# Designing a minibinder for an NlpC/P60 protein

The target is an NlpC/P60 domain-containing protein from Lactobacillaceae.

Target sequence: MKLHTKILLTLVAFFTLSFAGFQDAQASKAADTDVSYSAVYKVAKQNLGKPYVYGATGPSAFDCSGFTSYVYKKAASVTLPRTAQAQYNAGQKVSYKNLQKGDLVFFGWSAASISHVGLYIGNGKMIDAQNRGVITETVKAPWWNYVGSAHVVNFDSDDATDD

Starting binder: QELSEEDKKLLAKLVAEVKEEFKEEIKALKTEKDIRKLMKKMSDALHKKHIDANFPGADDNQYLMRVLQPIFYDIYRELKKLIQ

Predicted starting complex, target first:
Amino acid sequence: MKLHTKILLTLVAFFTLSFAGFQDAQASKAADTDVSYSAVYKVAKQNLGKPYVYGATGPSAFDCSGFTSYVYKKAASVTLPRTAQAQYNAGQKVSYKNLQKGDLVFFGWSAASISHVGLYIGNGKMIDAQNRGVITETVKAPWWNYVGSAHVVNFDSDDATDD
Amino acid sequence: QELSEEDKKLLAKLVAEVKEEFKEEIKALKTEKDIRKLMKKMSDALHKKHIDANFPGADDNQYLMRVLQPIFYDIYRELKKLIQ
């Protein structure tokens, strides 16, 4: 598949930081943190309404993976890969039914062709940076081709019951 | 951020071809659940058409998804009218 092959070659170039060490061999393991989900949600919510700009990583504007990276770096000192595809590849895969608040939800052509990511906030909703800016919207909307989800952070256990 | 005029024309052609490919399933729609299933099929078909057409640019694939999201939103609105 010619387009998928070109994407894979491009992804190697985009993921140089991701391939810099043994951390790539552990791409499916969530990061431990002592920060709460409430802290992550607070940072995400504070950025609602900011504009979408391709390539932007905050604080004034975001693209989809720039938003998720900014939120996790700001709230939890967790460094996510820059692109949505790399964030999907690095995270511990979870099914839609097992989603937890703070997980990432991914969209695109396929698992090998991810083009969009959002922050799951529970109740079938996400906060994401998309063409209308940073908004809250439904994950399983018909106009999104949901591909999969990834668990990227293990929060402190006392945060799991909030909201 | 904008596609060339040639790429815009090609994208419109591919979208039209997908709509034609699924016209009988479109006519048979009854529920919101059916719309979700059909839009998944249309997305997969459109993906194959991008591959077969050698649509330019791996970096443009993310851009196309942002461009395609409004198109799929419009398709949803069209399909929803058919079951109302």

All structures and binding effects here are computed estimates that only experiments could confirm.

## Helix 3 and the target's tryptophans

Does the S43L+N61P+Q69H variant lose affinity for the target?

Prediction: No, it gains affinity and becomes the parent sequence, the basis for further substitutions. In helix 2, serine 43 only grazes target W109, whereas leucine lies against W109 and N145. In helix 3, P61 trades hydrogen bonds to target W109 and S113 for contact with S115, and H69 stays against W143 and W144. The binder shifts, bringing its A58 and L64 to W109 and its D59 to S113. Better burial of W109 may explain the gain.

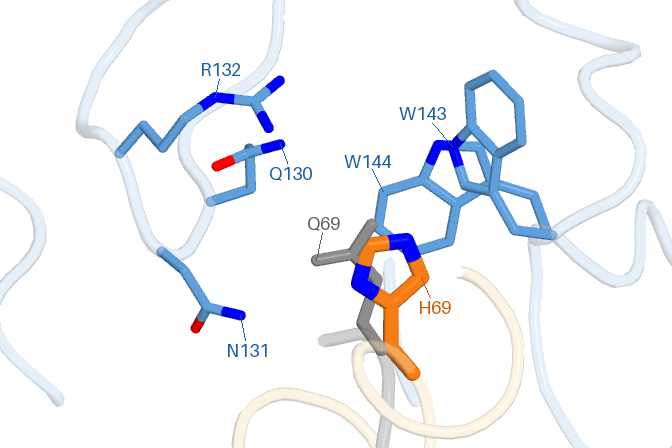
Q69H near target Q130, N131, W143 and W144, with the old side chain gray, the new one orange and target residues blue. Only one of the repeated predictions is pictured each time, with dashes for its possible hydrogen bonds; the text goes by what most predictions agree on, which may be fewer bonds.

In what direction, if any, would F72L+Y73R move binding?

Prediction: Downward, so the parent sequence stays. Both helix 3 positions still touch target W143, but R73 puts a positive charge beside target R132. Repulsion is a plausible cause, although the two substitutions are not separated.

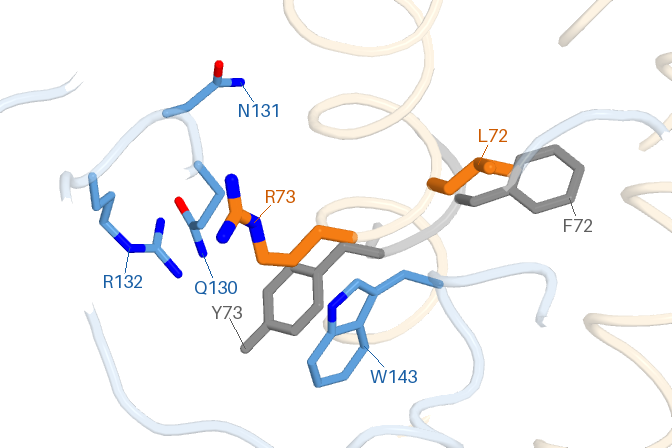
Y73R and F72L near target R132 and W143.

What does A58G+L68Y+Y73F do to complex formation?

Prediction: It is disfavoured. Y68 keeps the contact with target W109, and F73 touches R132 as well as W143. The binder's loop, however, loses the hydrogen bonds from backbone 58 to target W109 and from D59 to S113. Flexible glycine may loosen this loop.

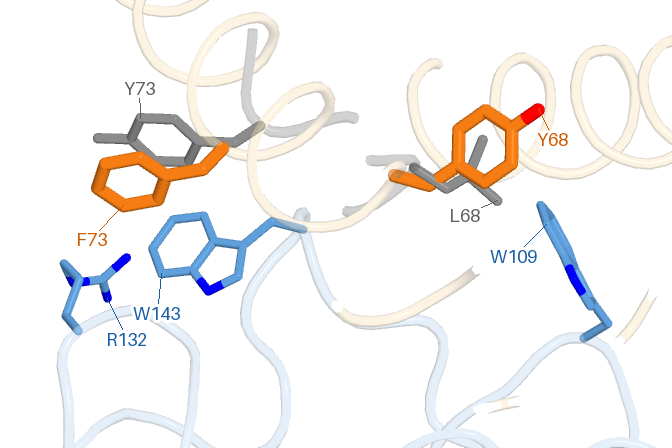
Y73F and L68Y with target W109, R132 and W143.

Is E32H+P61R+F72W a poorer binder than the parent sequence?

Prediction: Yes, far poorer. H32 loses a faint contact with target P142, R61 hydrogen-bonds to S113 instead of resting on S115, and W72 stays on W143. The binder moves, and its R36 loses a hydrogen bond to the target K140 backbone. The bulkier side chains may not fit the earlier position.

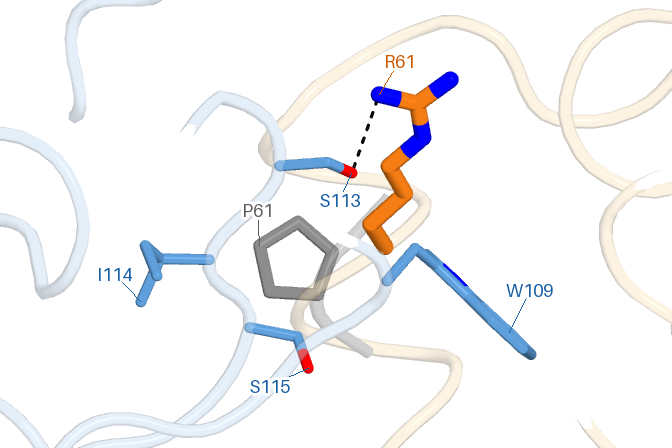
P61R beside target W109, S113, I114 and S115.

F22L+R66A+R77F: keep or toss, binding-wise?

Prediction: Keep; binding improves greatly, making this the parent sequence. Position 22, in helix 1, has no lasting target contact either way. In helix 3, A66 nestles against target Y52, which arginine only brushed, and F77 newly reaches W143. The binder resettles, giving up the hydrogen bonds from A58 and D59 but forming others from D60 to target Y54 and from the L43 backbone to W109. Replacing long, charged side chains with nonpolar ones may let it sit closer.

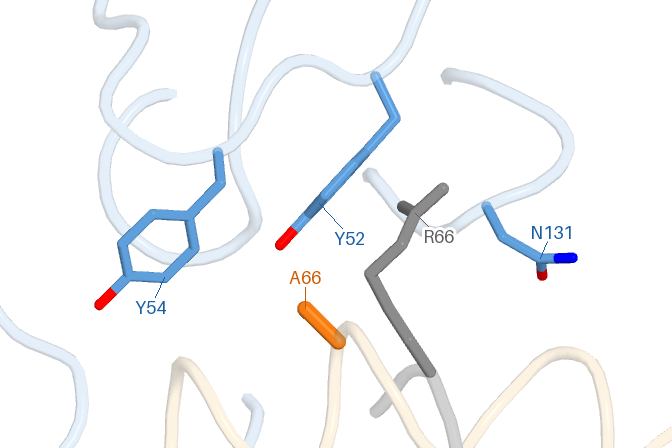
R66A near target Y52, Y54 and N131.

## Helix 2, the adjoining loop and helix 3

Does the E32S+K40F+D60A variant lose affinity?

Prediction: Yes, heavily, and no reliable bound arrangement emerges. In the parent sequence, E32 skims target P142, K40 leans on N145 and D60 hydrogen-bonds to Y54. Alanine cannot make that bond, but without a trustworthy structure the cause remains open.

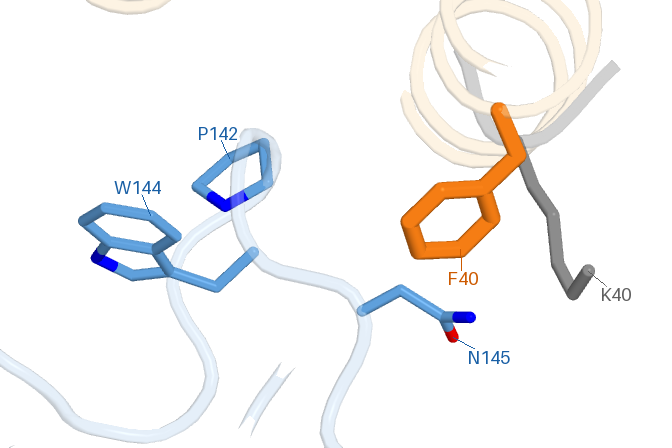
K40F with target P142, W144 and N145.

Which way, if any, would H50S+F72L move binding?

Prediction: Upward, giving a new parent sequence. Position 50, in helix 2, has no steady target contact before or after, and L72 grazes target W143 as phenylalanine did. Binder H69 gains contact with Q130 while F77 leaves W143. These changes do not clearly explain the gain, but F72L's presence here casts more suspicion on Y73R in the earlier pairing.

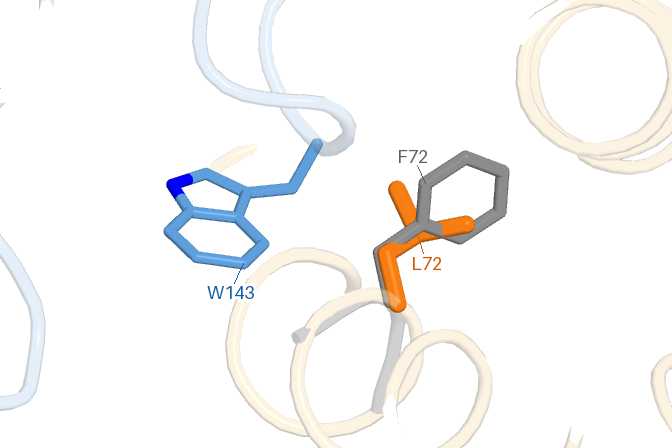
F72L beside target W143.

How does L43K+Q62D affect complex formation?

Prediction: It is disfavoured, and the parent sequence stands. K43 keeps its backbone hydrogen bond to target W109 and bonds to the backbone of P142 and W144, but no longer lies against the tryptophan. Q62, early in helix 3, touches target C64 and hydrogen-bonds to S65 and the A84 backbone. The shorter aspartate only brushes its surroundings, suggesting that reach matters here.

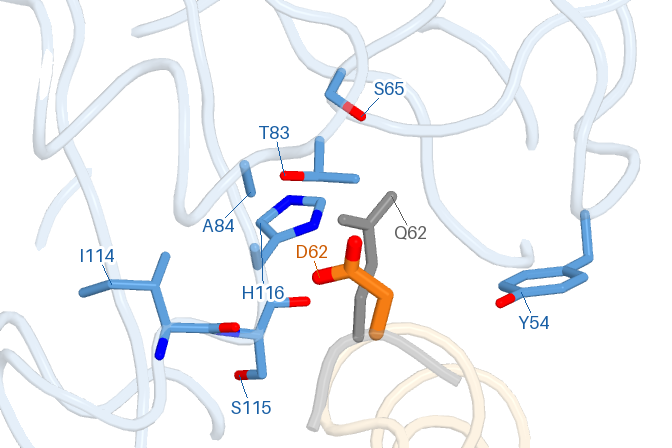
Q62D among target Y54, S65, T83, A84 and S115.

## Contacts with target N131 and P142

Is K40Q+P70H+Y76K a poorer binder than the parent sequence?

Prediction: Yes, much poorer, and the complex cannot be modelled with confidence. The substitutions replace K40 against target N145, P70 against N131 and Y76 against P142 and W143. Lysine lacks the flat face that tyrosine offers those rings, though any of the substitutions could be responsible.

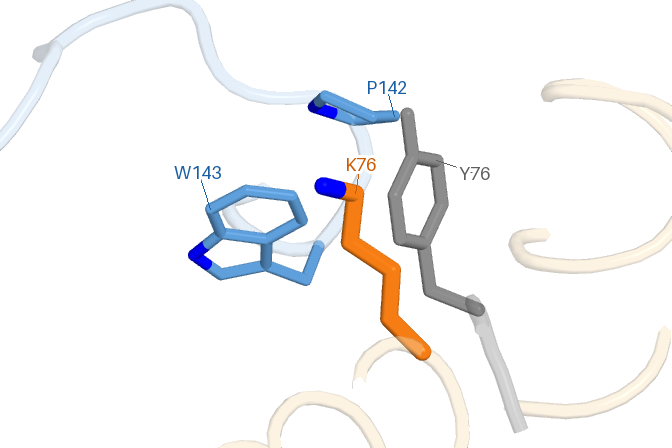
Y76K with target P142 and W143.

D60N+P70N+Y76H: keep or toss?

Prediction: Toss; binding worsens sharply. Yet N60 still hydrogen-bonds to target Y54, N70 touches N131, and H76 meets P142 and W143. The binder's A66 backbone even gains a hydrogen bond to N131. The contacts do not account for this loss.

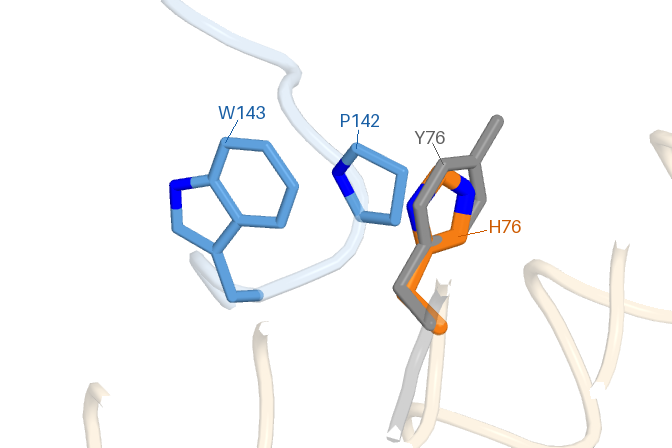
Y76H against target P142 and W143.

## The start of helix 3

Does the D60Y+Q62V+H69V variant lose affinity?

Prediction: Yes, a great deal. Y60 loses the hydrogen bond to target Y54, and V62 loses those to S65 and A84. V69 still touches W143 and W144 but gives up Q130 and histidine's hydrogen bond to N131. The binder shifts, probably because these polar contacts help to position it.

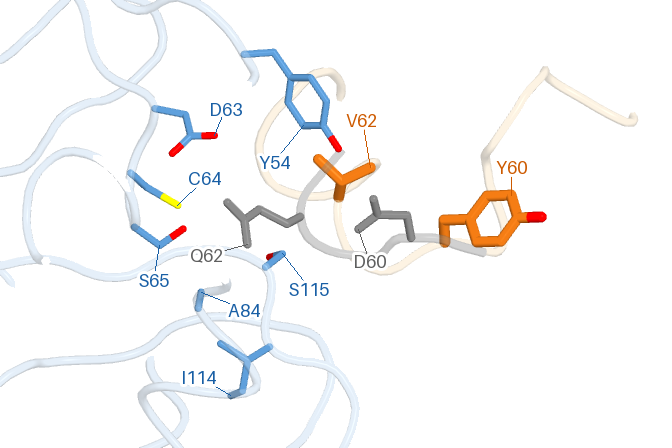
Q62V and D60Y near target Y54, C64, S65 and A84.

In what direction, if any, would P61A+P70F move binding?

Prediction: Downward, leaving the parent sequence in place. A61 touches target W109, S113 and S115 just as proline does, and F70 remains against N131. Contacts offer little explanation, though proline's rigid backbone may help shape helix 3.

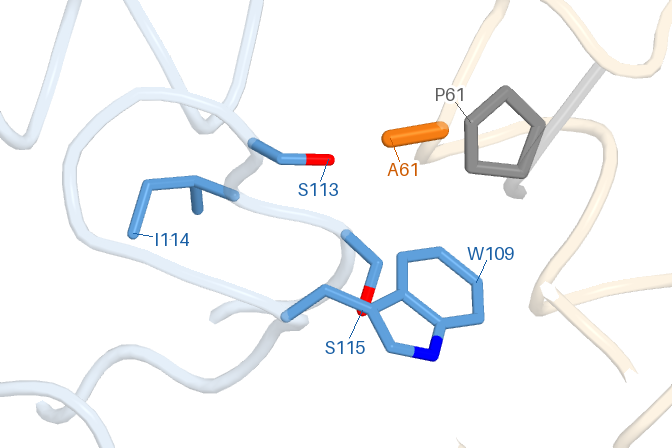
P61A beside target W109, S113 and S115.

What is the effect of P61T+L64H on complex formation?

Prediction: It is strongly disfavoured. T61 retains only target S113. H64 keeps leucine's contact with W109, reaches W144 and N145, and hydrogen-bonds to the W143 backbone. But the binder moves, losing the hydrogen bonds from its L43 to target W109 and its D60 to Y54. The new contacts apparently fail to compensate.

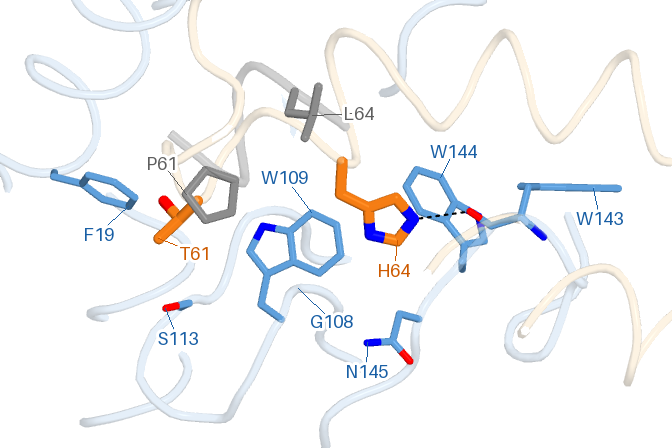
P61T and L64H near target W109, S113, W143 and W144, with the old binder overlaid on the new pose.

## Along the target's K140 to N145 loop

Is K40G+L72Q+Y76N a poorer binder than the parent sequence?

Prediction: Yes, it is poorer. G40 loses target N145, Q72 still only grazes W143, and N76 stays against P142 and W143. Binder R36 also loses contact with P142. Smaller side chains probably cover this loop less well, and glycine may destabilize helix 2.

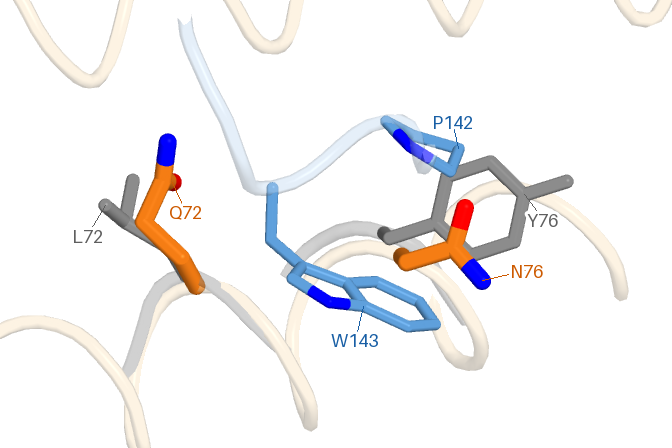
Y76N and L72Q near target P142 and W143.

R36Y+L64A+P70A: keep or toss?

Prediction: Toss; binding is far weaker. Y36, in helix 2, still touches target P142 but lacks arginine's hydrogen bond to the K140 backbone. A64 hardly reaches W109, while A70 stays on N131. The binder's L43 backbone also loses its bond to W109, so a weakened hold on that tryptophan may contribute.

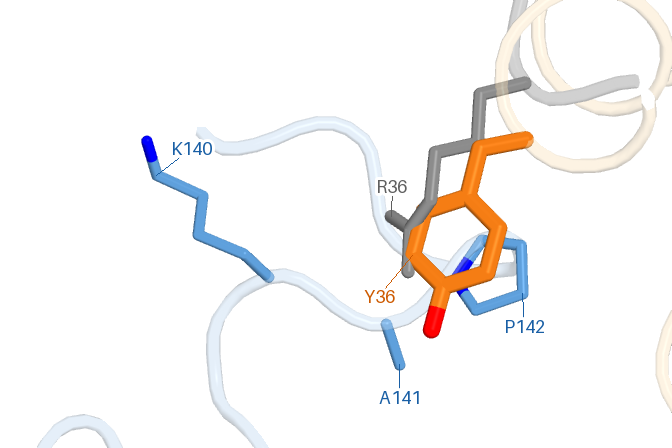
R36Y beside target K140, A141 and P142.

Does the K40A+H69R variant lose affinity?

Prediction: Yes, affinity falls, and the parent sequence is retained. A40 keeps only a faint contact with target N145. R69 stays on W143 and W144, hydrogen-bonds to Q130 and N131 and forms a salt bridge with E137, but also approaches the positive R132. Repulsion or the shortened side chain at 40 may outweigh those gains.

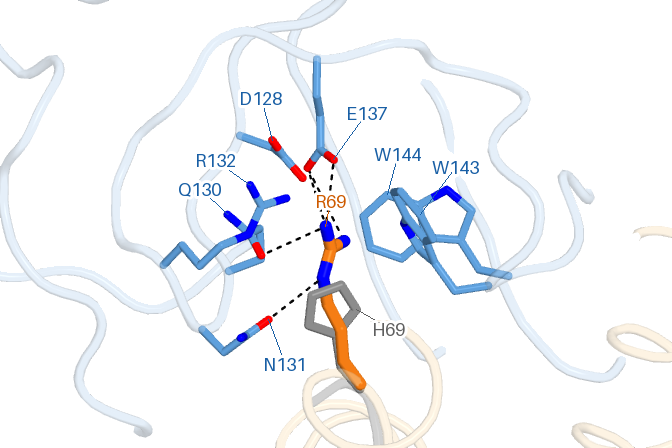
H69R among target Q130, N131, R132, E137, W143 and W144.

## The whole interface

The best design carries F22L+S43L+H50S+N61P+R66A+Q69H+F72L+R77F. It is predicted to bind far better than the starting sequence, with a confidently modelled interface.

Final sequence: QELSEEDKKLLAKLVAEVKEELKEEIKALKTEKDIRKLMKKMLDALHKKSIDANFPGADDPQYLMAVLHPILYDIYFELKKLIQ

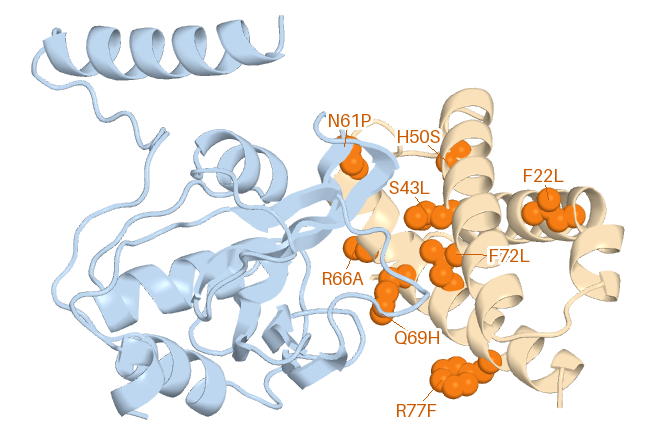
The final complex, with the target pale blue, the binder pale orange and side chains that differ from the start as orange spheres.

Because substitutions come in groups, preferences at single positions are inferences. The predictions favor nonpolar cover for the target's tryptophans: binder L43, P61, L64, M65 and L68 around W109, and M39, Y73 and Y76 around W143. They also favor a small side chain at binder position 66, against target Y52, and proline at 70, against N131.

Polar side chains appear to position this surface. The predictions favor binder R36 bonding to the target K140 backbone, D60 to Y54, and Q62 reaching S65 and A84. Binder H69 offers both a ring for target W143 and W144 and a hydrogen bond to N131, while K40 has the length to meet N145.

The predictions argue against placing positive charge near target R132, shortening binder residues 40, 62, 64 or 76, or replacing either interface proline. They also disfavor adding hydrogen bonds at the expense of a close fit around W109.